Nanobody design against a Synergistales thiamine-binding protein domain-containing protein

The target is a thiamine-binding protein domain-containing protein from Synergistales, or possibly one domain of it.

Target sequence: MPVRPSGCRRKRVKQGRREEKIPERERGIPVCSLEKTMTCELSFLPIQAEDYSSEVKKVLSMIKNSGLEHIVGDMSTTVRGDPQTVWSLVEAIYDSMFTQCRFVLDIRVSNVCGCN

Starting nanobody, numbered sequentially along the chain: DVQLVESGGGLVNPGGSLRLSCAASGRSVSTLNTGWFRQAPGKEREFVVAITRHGIITDAVSLEGRFTISRDNAKNTVYLQINSLRPEDTAVYYCASSLRKSALGLRNPESYDYWGQGTLVTVSS

This is the structural model for those sequences.
């Protein structure tokens, strides 16, 4: 049963690690298993033009103190971890900052494993 | 049901430090959101800091990071470290816990289902 490049019916790998092993082997086709890890890109964007350095530093410190793997970029910070912990962080950031300044919090989430 | 017992309050000098403990029973602290509040005489109860069940910490910005929360799951205890104590920190400190799954609204005392009896911190003037 030759499975051509369209063999991405990986949703059949259904249950976890019981004996229901995956049905096929992949060679040459990059396959990222569905991870229990969430990747989340966060951008905290203060709306007004004044100096918001203390607010940005506060948000960054919350991310750094979360214990989640993270990478601080020029435009955003990426975090990775258990989905419930990532969502807890997002909620805590919003709750901490909504009385401090006007902002947009951009969030992009993915269940992709990040194929190193 | 969850029971919370605070300890560690007392009289301290300005500039000193104090660690309060909140021993929980009935549920693991790892399944609870836990917050610290304080109430000075004649004032409203004030949010200090919280730790979500997932370990995410949020604190009152006005307290300038002098208050640090930590959690010891093995002892089922949450701690509040208070540094650089000032006379205005004199208050009864309360530990509270919430069964909510969400971290939203944990600054609001009404989000908490269980409360300790409080422990008094007095900073000499």
């Amino acid at each position: 049963m030759p499975v051509r490049p369209s063999g991405c019916r990986r949703k059949r790998v259904k249950q976890g690690r019981r004996e229901e092993k995956i049905p096929e082997r992949e060679r040459g086709i990059p396959v990222c298993s569905l991870e229990k890890t969430m990747t989340c890109e966060l951008s905290f964007l203060p709306i007004q033009a004044e100096d918001y350095s203390s607010e940005v530093k506060k948000v960054l410190s919350m991310i750094k103190n979360s214990g989640l793997e993270h990478i601080v970029g020029d435009m955003s910070t990426t975090v990775r971890g258990d989905p419930q912990t990532v969502w807890s962080l997002v909620e805590a950031i919003y709750d901490s900052m909504f009385t401090q300044c006007r902002f947009v919090l951009d969030i992009r989430v993915s269940n992709v494993c990040g194929c190193n | 049901d969850v029971q919370l017992v605070e300890s560690g309050g007392g009289l301290v000098n300005p500039g000193g430090s104090l660690r309060l403990s909140c021993a929980a029973s009935g549920r693991s602290v790892s399944t609870l959101n836990t917050g610290w509040f304080r109430q000075a005489p004649g004032k409203e109860r004030e949010f200090v800091v919280a730790i979500t069940r997932h370990g995410i910490i949020t604190d009152a910005v006005s307290l300038e990071g002098r208050f640090t929360i930590s959690r010891d799951n093995a002892k089922n205890t949450v701690y509040l470290q208070i540094n650089s104590l000032r006379p205005e920190d004199t208050a009864v400190y309360y530990c509270a816990s919430s069964l909510r799954k969400s971290a939203l609204g944990l600054r609001n005392p009404e989000s908490y289902d269980y409360w300790g009896q409080g422990t008094l911190v007095t900073v000499s003037s």

All structures and binding effects described here are computed predictions, and none has been measured.

The first variant, R107L in the binder's CDR3, is expected to enhance affinity over the starting design. The arginine hydrogen-bonds to the backbone of target D95, whereas the leucine only grazes target D95 and S96. Giving up a hydrogen bond for so light a touch does not explain the gain. R107L is carried forward as the running best.

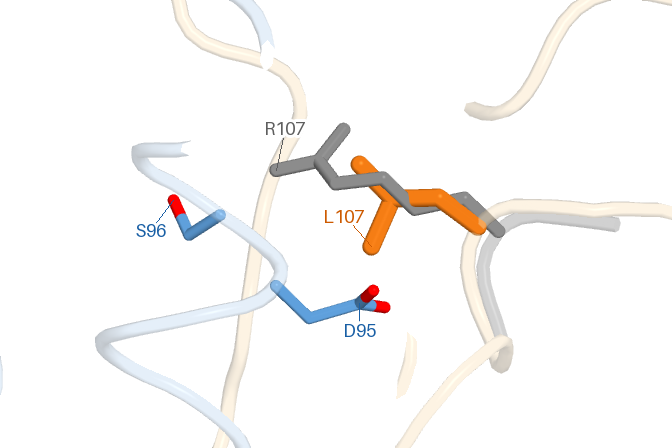
R107L beside target D95 and S96, with the old side chain in gray, the new one in orange and target residues in blue. Dashes in these pictures mark polar contacts in a single prediction; the text counts only contacts that most of the models share.

Combining D59E in CDR2 with L104I and L106F in CDR3 is expected to reduce affinity sharply. In the running best, binder D59 forms a salt bridge with target K58, L104 rests against target E91, and L106 brushes target D95. The variant cannot be placed reliably on the target. Charge and hydrophobic character are preserved, so side-chain length or shape may matter at one or more of these sites. None of the substitutions is kept.

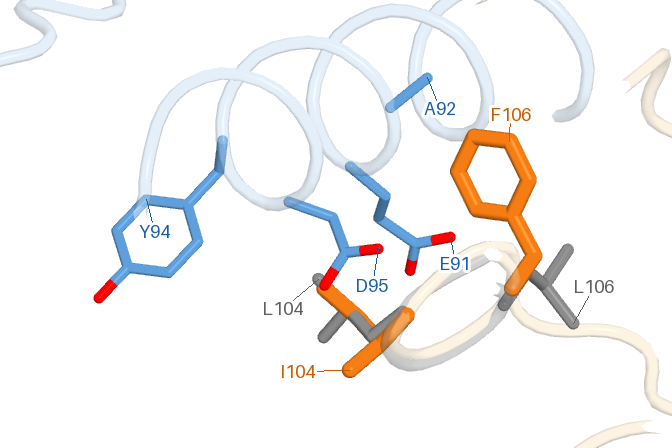
L104I and L106F with target E91, A92, Y94 and D95.

With the CDR3 pair L104T and G105M, a large reduction in affinity is expected. Beforehand, binder L104 lies against target E91 and the backbone of G105 hydrogen-bonds to target D95; afterwards, no dependable binding geometry emerges. Glycine may let the loop approach more closely than methionine can, although the smaller, more polar threonine could also be responsible. The running best stands.

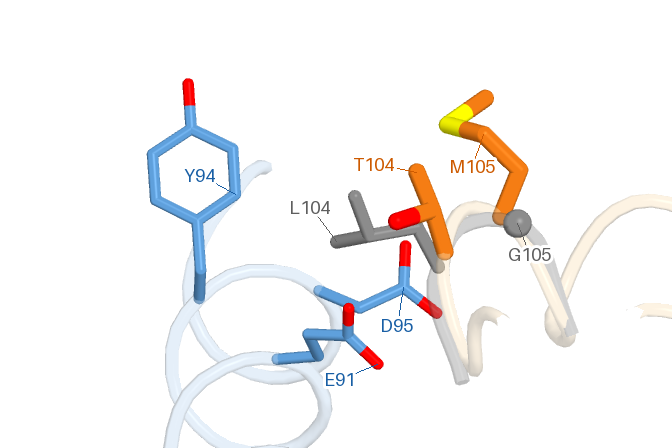
L104T and G105M with target E91, Y94 and D95.

H54S, a single substitution in CDR2, is expected to reduce affinity. The histidine sits against target Q84, T85 and S88, while the serine variant has no clear placement. Serine is plausibly too short to cover this patch of helix, and it is not retained.

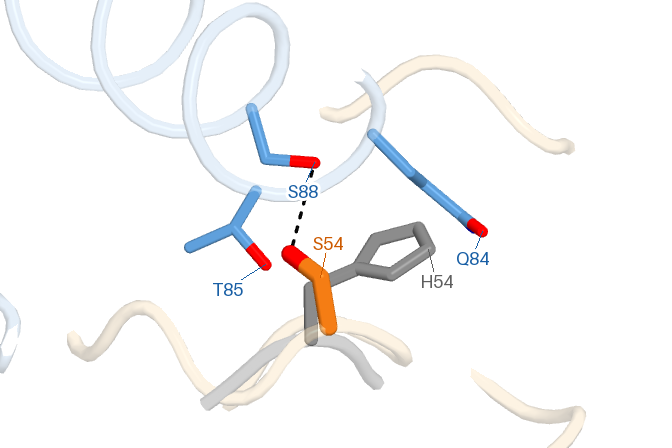
H54S with target Q84, T85 and S88.

The variant carrying T58I in CDR2 with A103S and L106D in CDR3 is expected to reduce affinity greatly. In the running best, binder T58 touches target S96, A103 both packs against target E91 and hydrogen-bonds to it through the backbone, and L106 skims target D95. The new complex is too uncertain to interpret. An aspartate near target D95 could be repelled, but its effect cannot be separated from the other two, and all three are dropped.

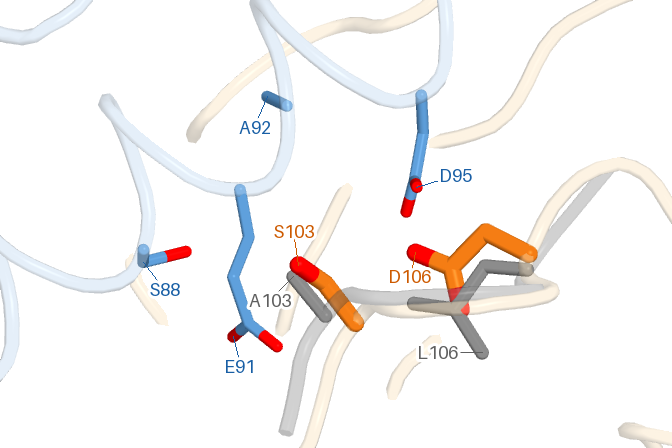
A103S and L106D with target S88, E91, A92 and D95.

Together, T52I in CDR2 and S102D in CDR3 are expected to reduce affinity. Binder T52 hydrogen-bonds to target S88 and binder S102 to target E91, and both bonds give way to faint contact. Isoleucine lacks a hydroxyl, and aspartate puts a negative charge where a donor faced a glutamate. Binder T58 gains a hydrogen bond to target K58 and packing against target M62, apparently without making up the loss. Neither substitution is kept.

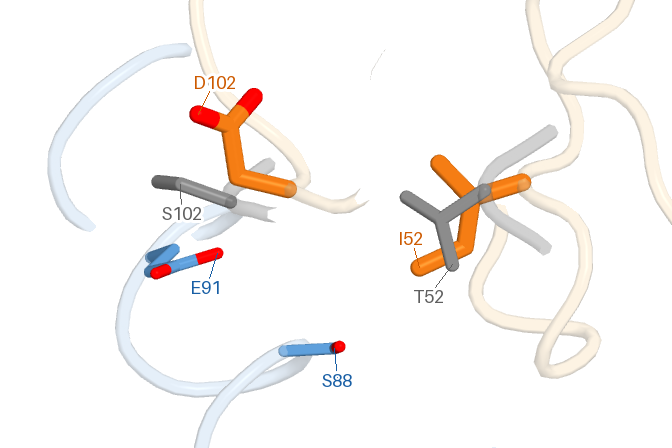
T52I and S102D with target S88 and E91.

H54N and T58S in CDR2, joined by L104F in CDR3, are expected to enhance affinity. Binder N54 still lies against target Q84 and T85 and now hydrogen-bonds to target S88, which loses its bond to binder T52. Binder S58 turns a packing contact with target S96 into a hydrogen bond. The larger ring of F104 keeps the contact with target E91 and also reaches target Y94. Better polar pairing and broader packing could both contribute, so no single substitution takes the credit. All three join R107L in the running best.

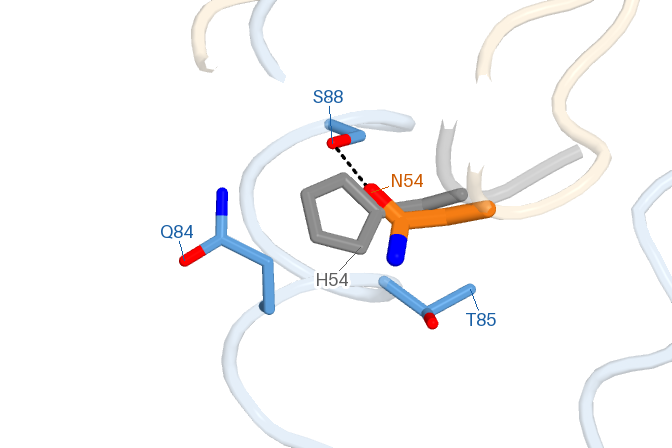
H54N with target Q84, T85 and S88.

For R53W in CDR2 with S98N in CDR3, the expectation is enhanced affinity. Binder R53 has no consistent partner on the target, whereas the tryptophan lies against target Q84. Position 98 makes no lasting contact in either form. Elsewhere, binder N54 gains a hydrogen bond to the backbone of target Q84, F104 meets target D95, and L107 settles against target S96. In exchange, N54 leaves target T85, S58 loses its bond to target S96, and F104 leaves target Y94. The broad indole surface is a plausible source of the gain, though it is not tested alone. Both substitutions enter the running best.

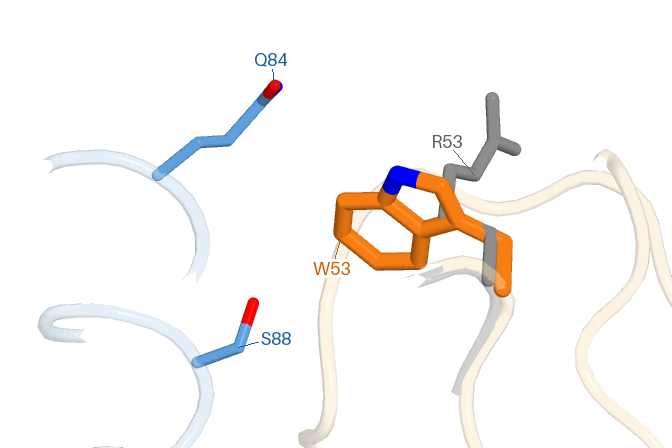
R53W with target Q84 and S88.

Three adjacent CDR3 substitutions, A103H, F104I and G105R, are expected to reduce affinity severely. In the running best, binder A103 nestles among target S88, E91 and A92, F104 covers target E91 and D95, and the backbones of A103 and G105 bond to those two acidic residues respectively. The variant has no trustworthy bound arrangement and is set aside. Large side chains in place of alanine and glycine probably crowd this close approach.

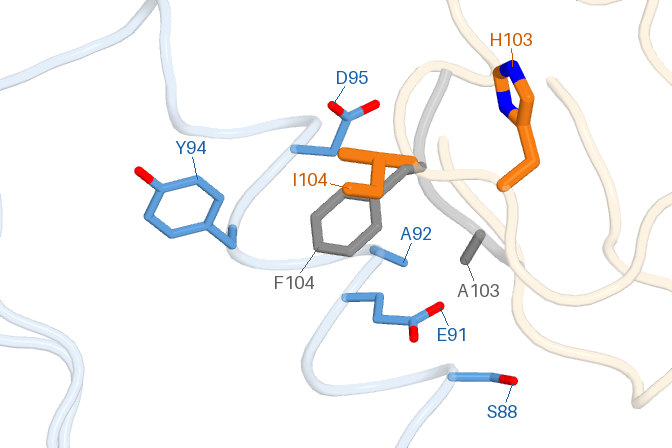
A103H and F104I, with the variant laid onto the earlier design's pose, beside target S88, E91, A92, Y94 and D95.

F104W, G105S and L107V, all in CDR3, are expected to reduce affinity by a wide margin. The residues they replace pack against target E91, D95 and S96 and supply the backbone bond to D95. The variant's own contacts cannot be established. The result fits a need for glycine at binder position 105, but the larger ring or the shorter valine could matter as well. The running best is unchanged.

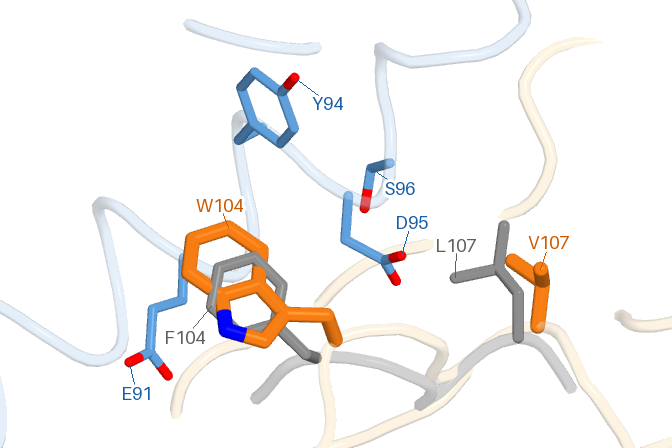
F104W and L107V with target E91, Y94, D95 and S96.

Pairing N54T in CDR2 with S102F in CDR3 is expected to reduce affinity strongly. Binder T54 keeps the hydrogen bond to target S88 and touches target Q84 and T85, but lacks the bond to the Q84 backbone. F102 has no hydroxyl to offer target E91 and hardly reaches it. Binder A103 and L107 also lose their packing against target A92 and S96, respectively. Either missing hydrogen bond may contribute, and the pair is discarded.

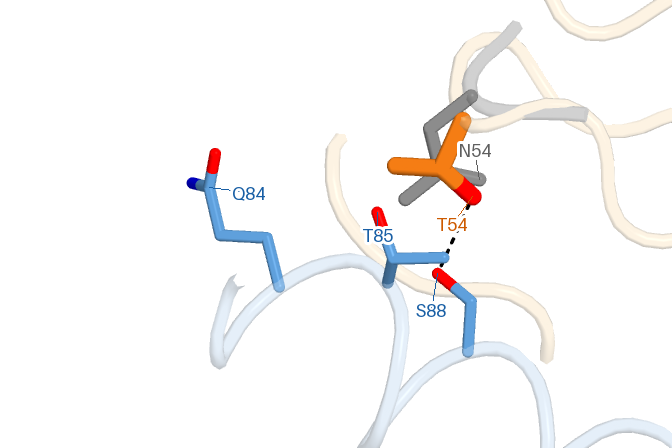
N54T with target Q84, T85 and S88.

When CDR3 takes S102N, A103V and L107F, a steep reduction in affinity is expected. The running best uses these positions for a hydrogen bond to target E91, a close fit among target S88, E91 and A92, and contact with target S96. No convincing complex is predicted for the variant, which is not kept. Each replacement is larger than the original, so crowding is a reasonable guess.

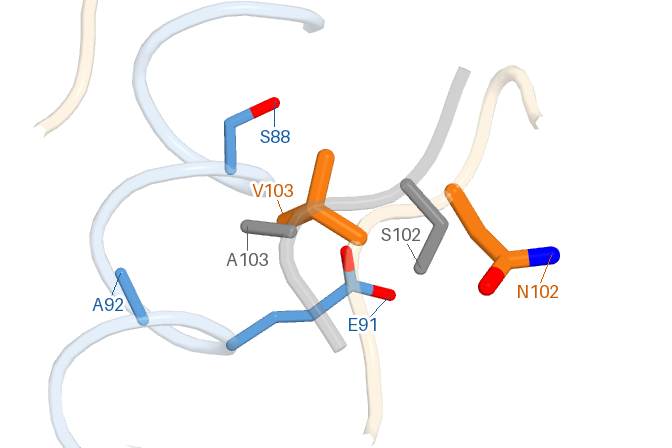
A103V and S102N with target S88, E91 and A92.

On its own, S102P in CDR3 is expected to reduce affinity sharply. The hydrogen bond to target E91 dwindles to a marginal contact. Binder D59 also loses its backbone bond to target K58, and L107 its packing on target S96, although N54 and F104 regain target T85 and Y94. This variant isolates position 102, but proline both removes the hydroxyl and restricts the backbone, so either effect could be the cause. Serine stays.

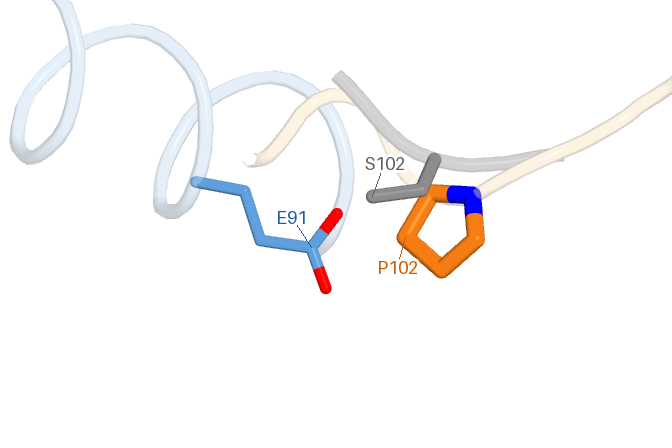
S102P with target E91.

D59G in CDR2 and F104G in CDR3 are together expected to reduce affinity greatly. Binder position 59 trades its salt bridge and backbone bond with target K58 for a backbone bond to target S96. Position 104 trades packing against target E91 and D95 for a backbone bond to E91. Binder N54 and S58 gain contacts with target T85 and A92, while A103 and L107 lose theirs with target A92 and S96. The new bonds seem a poor exchange for a charge pair and a large nonpolar surface, and neither glycine is adopted.

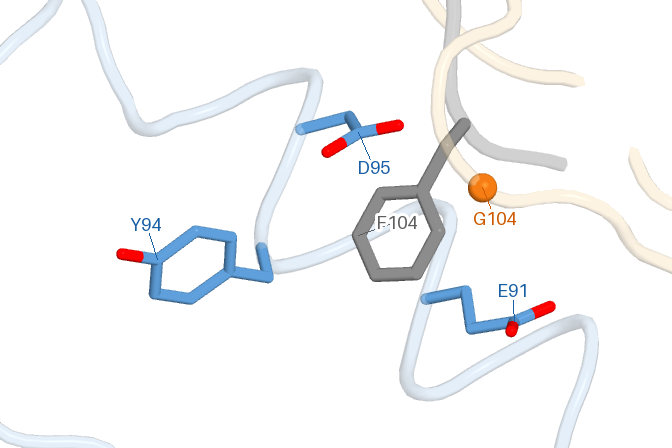
F104G with target E91, Y94 and D95.

F104L with P109E, both in CDR3, is expected to leave affinity about the same. Leucine lies against target E91 and D95 just as phenylalanine does, and binder position 109 has no persistent target contact before or after. Binder N54 swaps its bond to the target Q84 backbone for packing on target T85, and L107 slips off target S96. An aromatic ring therefore appears dispensable at 104. The running best is retained.

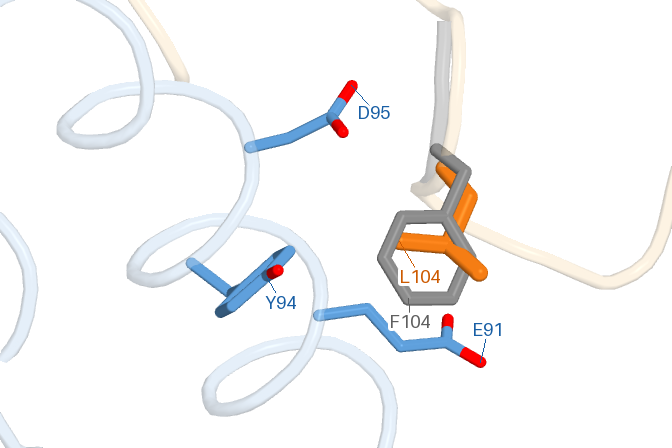
F104L with target E91, Y94 and D95.

The best design overall carries R53W, H54N, T58S, S98N, L104F and R107L. Together these are expected to enhance affinity greatly over the start, with moderate confidence in the modelled interface.

Final sequence: DVQLVESGGGLVNPGGSLRLSCAASGRSVSTLNTGWFRQAPGKEREFVVAITWNGIISDAVSLEGRFTISRDNAKNTVYLQINSLRPEDTAVYYCASNLRKSAFGLLNPESYDYWGQGTLVTVSS

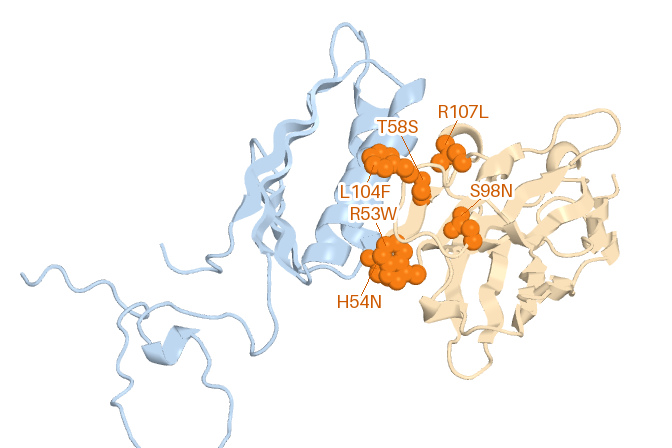
The whole final complex, with the target in pale blue, the binder in pale orange and side chains that differ from the start as orange spheres.

The predictions favor a CDR3 that lies close against the helical surface bearing target E91 and D95. That means serine at binder position 102 to hydrogen-bond with E91, alanine at 103 and glycine at 105 with their backbones bonding to the two acids, and phenylalanine or leucine at 104 to pack across them. Leucine is preferred to arginine at 107, near target S96.

In CDR2, the favored arrangement has tryptophan at 53 against target Q84 and asparagine at 54 bonding to target S88, although each arrives alongside other substitutions. Binder D59 supplies the negative charge opposite target K58. Binder I56 packs against target S66, T85, S88 and L89, and framework V61 against target K58 and Q100, but neither is tested by substitution.

The clearest things to avoid are proline at binder position 102 and serine at 54, each predicted to reduce affinity on its own. Less directly, because the evidence comes from combined substitutions, the predictions also disfavor other replacements of S102, anything larger than alanine at 103 or glycine at 105, and stripping the side chains from 59 and 104 together.